# Swaps in a nanobody against a Serratia EVE domain-containing protein

The starting design is a 113-residue nanobody that sits across helix, strand and loop residues of an EVE domain-containing protein from Serratia. All structures and binding changes here are computed predictions, not measurements.

Target: MNKTPFWILLAREGETTDGRYISAEKLIALAENYSCQRYQAIVRAGYDRKEYLVNLGNVIEVKSEVENDNVCLYALIEPNELWFNYRSRDYLERIQIFPAIEFVEESNALGKKRVDSSVVGVTLTDKPVIKNLQPLNKFMLME

Starting nanobody: EVQLVESGGGVVQPGGSLRLSCVASRINFSKSMMAWYRQTPGNQRDWLATIGSSGKTNYADSVKGRFTVSRDNAKNTVYLQMNSLRPEDTALYYCRDLTTKYWGQGTLVTVSS

The predicted pose of the binder on its target:
């Protein structure tokens, strides 16, 4: 039941659709801080509501790359069987699916040293807030 | 092998200025994205500023308005002009090539009366 891992474009530096800004420093730190041996982030998706989330695979590596003066964050996804059965083929031909990064920044209220930001998960969405991501549909239709 | 060499560090009084240089070799400098960081003992390296190949710059809030990053592609050099220096700017300063991820060796800046 082994599935070949693949890289996805998880995030890009820039202004989000809801007016926030994702910095190059944040993305570089997320890539440098991630270790699946320390914390195994997973890919999650729900049917129609966030209260029922299905585990679709593991995030096994996170890396940053510079593309045209823009820092991009990539995740290496190890899909499970549900990744390929999460949505019907007809659905995936009509609706584009994108990753939504989940990360934590721990407060430094108790000390002066910042706690490192880390990726804690990926949620699938049809309404991404990070601009210019690639749809994941081709990876879901692979056999 | 990529080499990044910082220089221009030294001792300066509060309110003073310094200009740091970082000379890069064995990289495609004209297409590189370069950054400056600093580190105090016992802490992680803090990002300060980034400059892209197009000249686009970004700054950390802590140095915005006081520090200016620039580049000279003919000399394969990135600069950090530091003005209005404060004792808390005392640190080891590093340049980094964000494209290849290589670090320089660092140059020490000390701001003291």
């Amino acid at each position: 039941m082994n599935k070949t891992p693949f890289w996805i474009l998880l995030a890009r530096e820039g202004e989000t659709t809801d007016g926030r800004y994702i910095s190059a420093e944040k993305l570089i730190a997320l890539a440098e801080n991630y270790s699946c041996q320390r914390y195994q982030a997973i890919v999650r998706a729900g049917y129609d509501r966030k209260e029922y989330l299905v585990n679709l695979g593991n995030v096994i590596e996170v890396k940053s790359e510079v593309e045209n003066d823009n820092v991009c964050l990539y995740a290496l996804i190890e899909p499970n069987e549900l990744w390929f059965n999460y949505r019907s083929r007809d659905y995936l031909e009509r609706i584009q699916i994108f990753p939504a990064i989940e990360f934590v920044e721990e407060s430094n209220a108790l000390g002066k040293k910042r706690v490192d930001s880390s990726v804690v998960g990926v949620t699938l969405t049809d309404k991404p807030v990070i601009k210019n991501l690639q749809p994941l549909n081709k990876f879901m239709l692979m056999e | 092998e990529v080499q990044l060499v910082e220089s221009g560090g030294g001792v300066v009084q509060p309110g003073g200025s310094l200009r740091l240089s970082c000379v890069a070799s064995r990289i495609n400098f004209s297409k590189s994205m370069m950054a400056w960081y600093r580190q105090t003992p016992g802490n992680q390296r803090d990002w300060l500023a980034t400059i892209g190949s197009s000249g686009k710059t970004n700054y950390a809030d802590s140095v915005k308005g006081r520090f200016t990053v620039s580049r000279d592609n003919a000399k394969n050099t990135v600069y950090l002009q530091m003005n209005s220096l404060r004792p808390e700017d005392t640190a080891l300063y590093y340049c980094r090539d964000l494209t290849t991820k290589y670090w320089g060796q660092g140059t020490l800046v000390t701001v003291s009366s």

Numbering is sequential along each chain, not by an antibody scheme. The binder's CDR2 loop hydrogen-bonds to target D69 through S53, S54 and K56, while M33 in CDR1 rests against target V66 and V71. In CDR3, R96 forms a salt bridge with target E32, L98 meets target I28, and K101 hydrogen-bonds to the backbone of target S64. From the framework, W47 lies against target E25 and Q44 hydrogen-bonds to target D116.

## Round 1: S53->T + R96->G

Swap in S53->T + R96->G and the nanobody ends up a weaker predicted binder than the start. Threonine keeps a hydroxyl for target D69, but glycine cannot bridge to target E32. The variant has no reliable placement, so blaming the lost charge is only an inference.

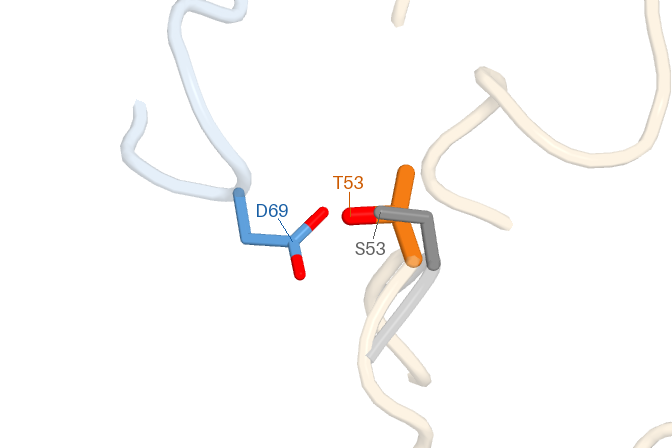
S53->T is overlaid on the earlier pose beside target D69, with the old side chain gray, the new one orange and target residues blue. Each close-up shows one of several predicted models, with close polar atoms joined by dashes; only those that persist from model to model count as bonds in the text.

## Round 2: M33->L + S53->K

Predicted affinity with M33->L + S53->K declines from the running best. Branched leucine may fit target V66 and V71 less well than flexible methionine, and lysine may be awkward beside target D69 despite its complementary charge. The pose is too uncertain to tell.

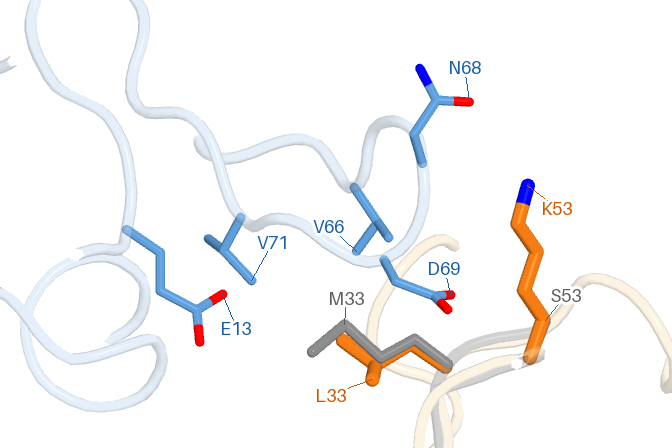
M33->L + S53->K is overlaid on the earlier pose near target V66, D69 and V71.

## Round 3: S53->D + L98->A

In the prediction, S53->D + L98->A renders the binder less sticky toward the target. Aspartate would bring a like charge to target D69, and alanine offers little surface to target I28. Either could hurt, though no dependable structure confirms it.

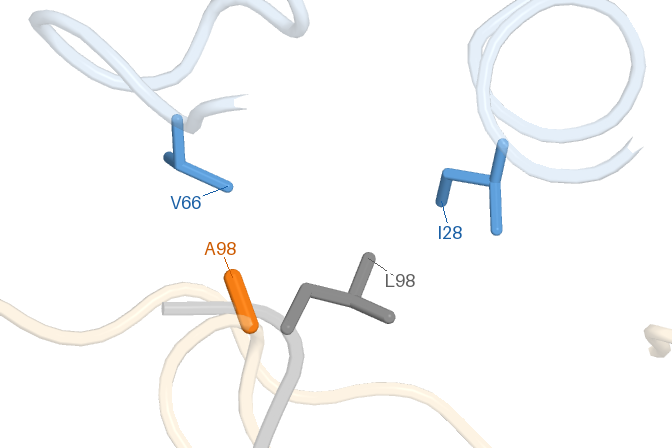
L98->A is overlaid on the earlier pose near target I28 and V66.

## Round 4: G52->I + S54->L

Swap in G52->I + S54->L and modelled binding ends up weaker. In CDR2, G52 only grazes target D69, whereas S54 bonds to it through both backbone and side chain. Leucine lacks that hydroxyl, one possible reason the variant finds no clear seat.

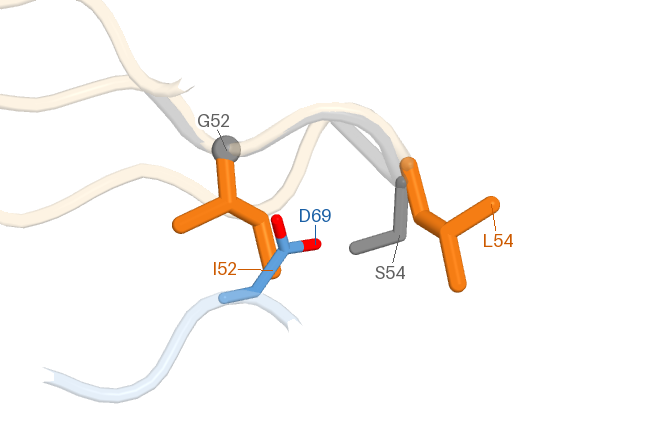
G52->I + S54->L is overlaid on the earlier pose beside target D69.

## Round 5: S53->L + R96->Y

Computed affinity with S53->L + R96->Y falls below the running best. The swaps remove a hydroxyl that bonds to target D69 and the charge that pairs with target E32. Where the new side chains settle is unresolved.

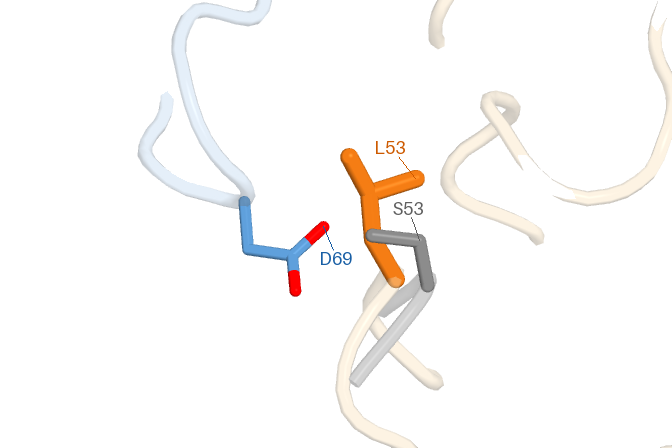
S53->L is overlaid on the earlier pose beside target D69.

## Round 6: S53->R + S54->T + R96->Q

Together, S53->R + S54->T + R96->Q is expected to make the binder less sticky, so the start remains the running best. Both serines facing target D69 give way to larger residues, and neutral glutamine cannot form a salt bridge with target E32. Without a trustworthy pose, the cause stays open.

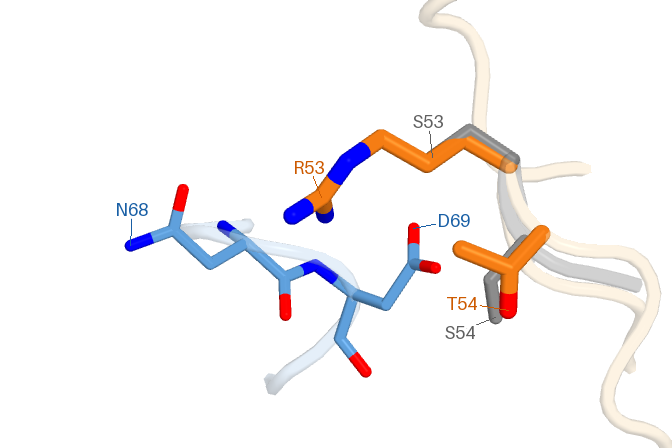
S53->R + S54->T is overlaid on the earlier pose near target N68 and D69.

## Round 7: G52->Y + N58->T + K101->H

Swap in G52->Y + N58->T + K101->H and the nanobody ends up a far stronger predicted binder. All three swaps carry forward.

Where glycine hardly reaches the target, Y52 hydrogen-bonds to target E13 and lies against both E13 and D69. Also in CDR2, T58 gives up the faint contacts of N58 with target E13 and Y21. H101 keeps the bond to the target S64 backbone, and the unchanged T99 in CDR3 now meets target V66. Tyrosine's broad ring and hydroxyl are the likeliest source of the gain, although this round does not isolate them.

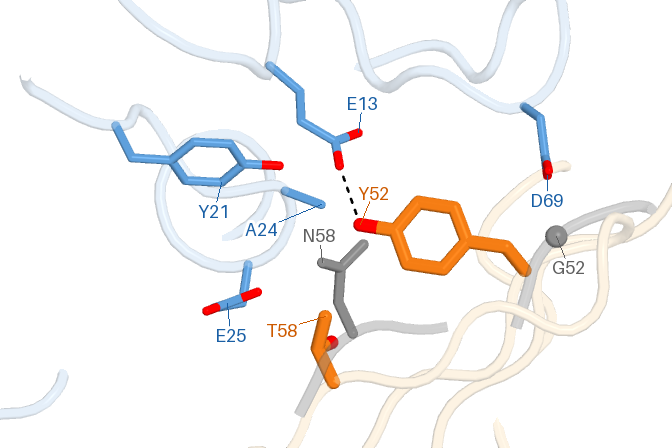
G52->Y + N58->T is shown with target E13, Y21 and D69.

## Round 8: Y52->H + S54->A + L98->E

Predicted affinity with Y52->H + S54->A + L98->E drops far below the new running best, and the pose becomes uncertain. Histidine may be too short to bond with target E13, alanine has no hydroxyl for target D69, and glutamate would put a charge against hydrophobic target I28.

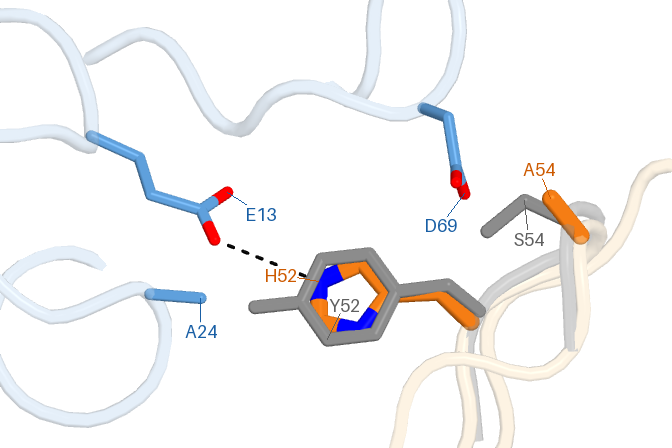
Y52->H + S54->A is shown with target E13, A24 and D69.

## Round 9: S53->Y + L98->V

As modelled, S53->Y + L98->V leaves the binder about as sticky as the running best, and neither swap is kept. Y53 retains its backbone bond to target D69, leans against that residue and also bonds to its backbone. V98 still meets target I28, and binder K56 gains a hydrogen bond to target Y21. Bulk at position 53 is thus tolerable here, so size alone may not explain the earlier losses.

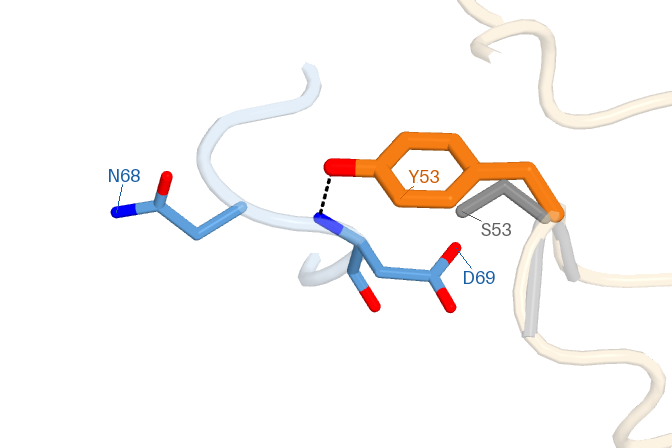
S53->Y is shown with target N68 and D69.

## Round 10: Y52->A + H101->K

Swap in Y52->A + H101->K and predicted binding ends up far weaker, with no settled placement. Both lysine and histidine at 101 can bond to target S64, so suspicion falls on alanine, which cannot replace the tyrosine's contacts with target E13 and D69.

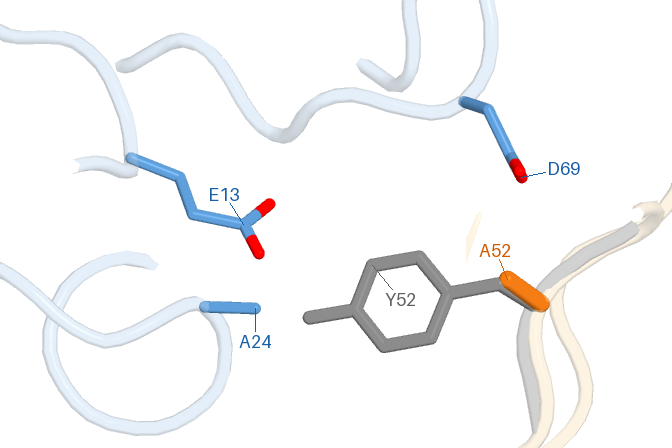
Y52->A is overlaid on the earlier pose near target E13, A24 and D69.

## Round 11: Y52->S + T99->I

Computed affinity with Y52->S + T99->I declines steeply from the running best. Serine has a hydroxyl but lacks tyrosine's reach toward target E13, while isoleucine adds bulk beside target V66. The geometry is unreliable, and either swap could contribute.

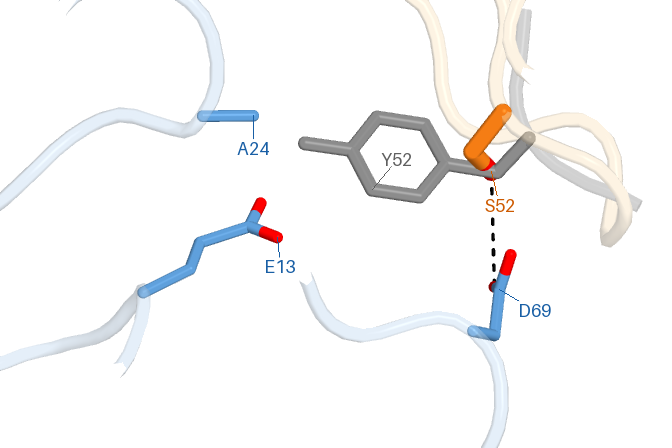
Y52->S is shown with target E13, A24 and D69.

## Round 12: Y52->R + R96->G

In the prediction, Y52->R + R96->G renders the binder less sticky. R52 takes over much of the tyrosine's role, forming a salt bridge with target E13, lying against target D69 and bonding to its backbone. G96 loses target E32, which pairs instead with binder framework residue R45. These substitute contacts may explain why the loss is milder than in the preceding rounds that remove Y52.

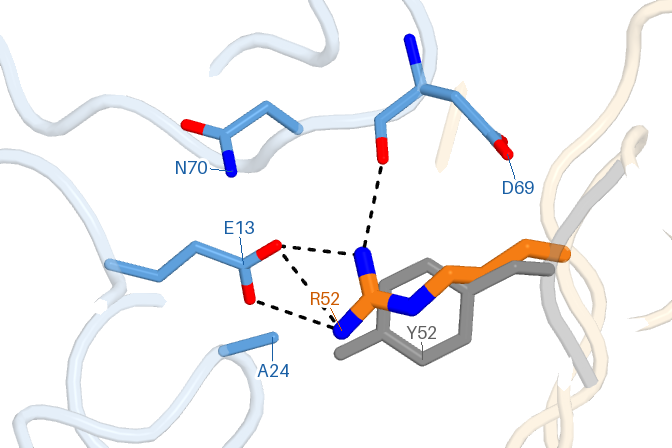
Y52->R is shown with target E13, D69 and N70.

## Round 13: R96->K + T99->I

Swap in R96->K + T99->I and the nanobody ends up a far weaker predicted binder, without a credible pose. Lysine keeps the charge but may not match arginine's reach and bonding geometry at target E32. Isoleucine beside target V66 is also suspect, having now appeared in two large losses.

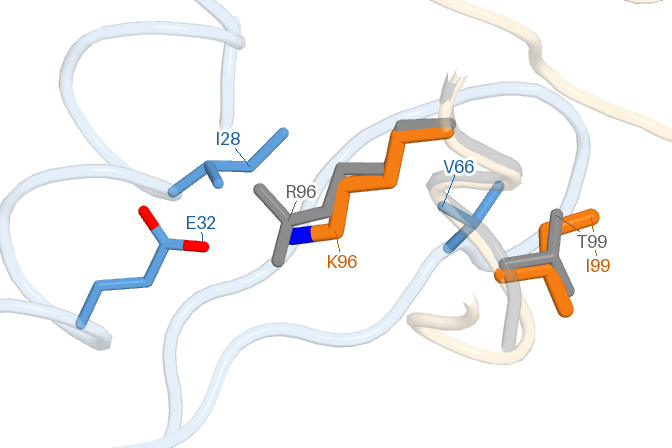
R96->K + T99->I is overlaid on the earlier pose near target I28, E32 and V66.

## Round 14: T50->I + S53->A

Predicted affinity with T50->I + S53->A improves over the running best, and both swaps carry forward. In CDR2, T50 has no lasting target contact, whereas I50 rests against target E25, plausibly along the nonpolar part of its side chain. A53 gives up the hydroxyl bond to target D69 but keeps the backbone one. The added packing probably helps, and that hydroxyl appears dispensable.

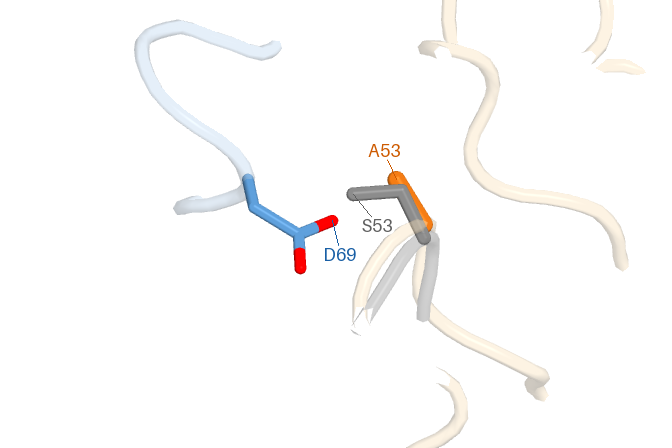
S53->A is shown with target D69.

## Round 15: N28->D + T57->L + T99->N

As modelled, N28->D + T57->L + T99->N makes the binder neither appreciably more nor less sticky, and the running best stands. Binder positions 28 in CDR1 and 57 in CDR2 make no consistent contact before or after. N99 meets target V66 as threonine does, suggesting that another small polar residue fits there.

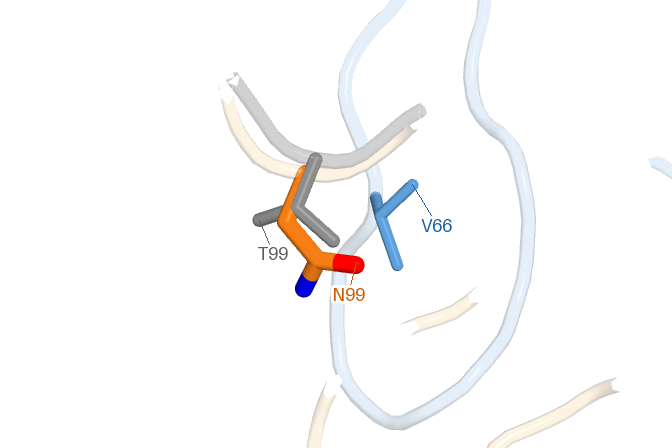
T99->N is shown with target V66.

## Round 16: M33->F + T99->Y

Swap in M33->F + T99->Y and computed binding ends up far weaker. In the running best, M33 nestles among target V66, D69, N70 and V71, and T99 also touches V66. Two rigid rings may overcrowd this patch, though the pose is too doubtful to establish a clash.

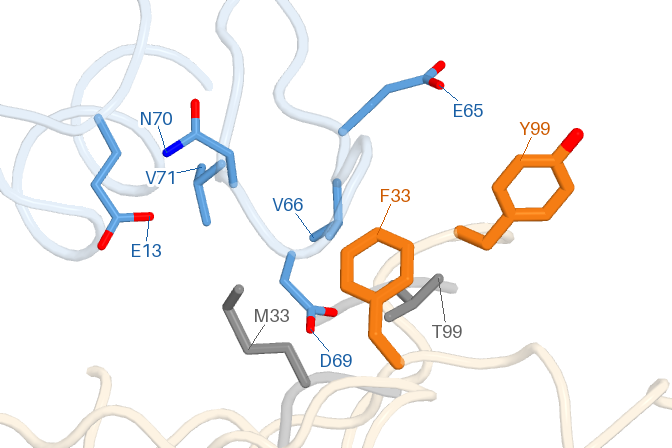
M33->F + T99->Y is shown with target V66, D69, N70 and V71.

## Round 17: Y52->A + K56->R + H101->K

Predicted affinity with Y52->A + K56->R + H101->K falls far below the running best. A52 merely brushes target D69, and binder M33 loses its contact with that residue. R56, replacing a lysine that only grazes target Y21, forms a salt bridge with target E13 and bonds to the D69 backbone. K101 keeps the bond to target S64. The new polar contacts apparently cannot make up for the lost packing.

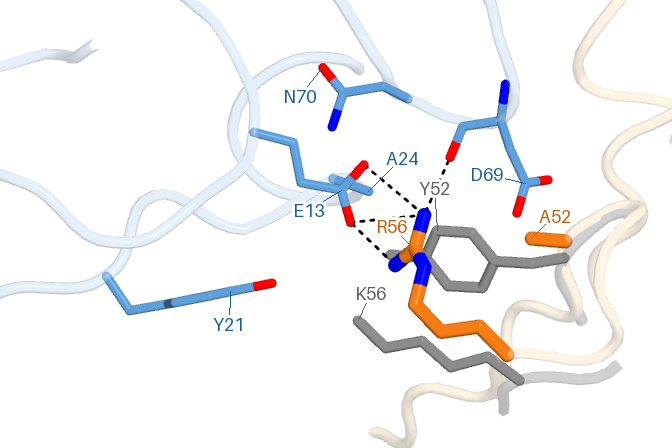
Y52->A + K56->R is shown with target E13, Y21 and D69.

## The design with T50->I + G52->Y + S53->A + N58->T + K101->H

The overall best is the round 14 design. It is predicted to bind far better than the start, with moderate confidence in its interface.

Final nanobody: EVQLVESGGGVVQPGGSLRLSCVASRINFSKSMMAWYRQTPGNQRDWLAIIYASGKTTYADSVKGRFTVSRDNAKNTVYLQMNSLRPEDTALYYCRDLTTHYWGQGTLVTVSS

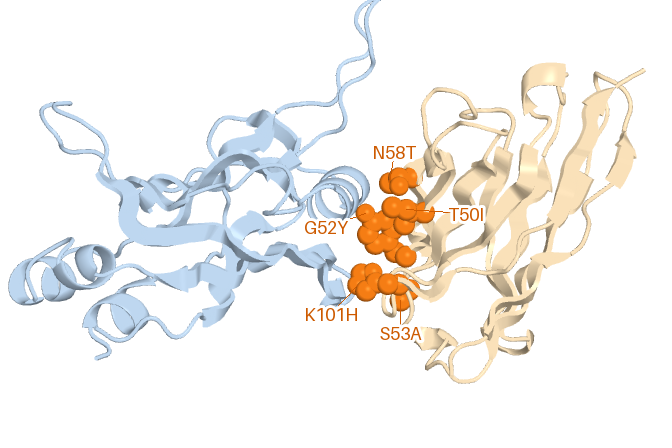
The whole final complex is shown with the target pale blue, the binder pale orange and side chains that differ from the start as orange spheres.

## What this target wants from a binder

The predictions favor a large side chain at binder position 52 that lies against target D69 and bonds to target E13. Tyrosine features in the best designs, and arginine may be a partial substitute. Nearby, they favor the backbone bonds from 53 and 54 to target D69, with serine at 54 and alanine sufficient at 53.

The favored designs also place nonpolar surface on the target: binder M33 on V66 and V71, binder W47 and I50 on E25, and leucine or valine at 98 on I28. Binder R96 pairs with target E32, threonine or asparagine at 99 meets target V66, and a hydrogen-bond donor at 101 reaches the target S64 backbone.

The predictions argue against shrinking Y52, removing the S54 hydroxyl, replacing R96, putting alanine or an acid at 98, or adding bulky hydrophobic groups at 33 and 99. Every round combines swaps, so these preferences for individual positions remain inferences.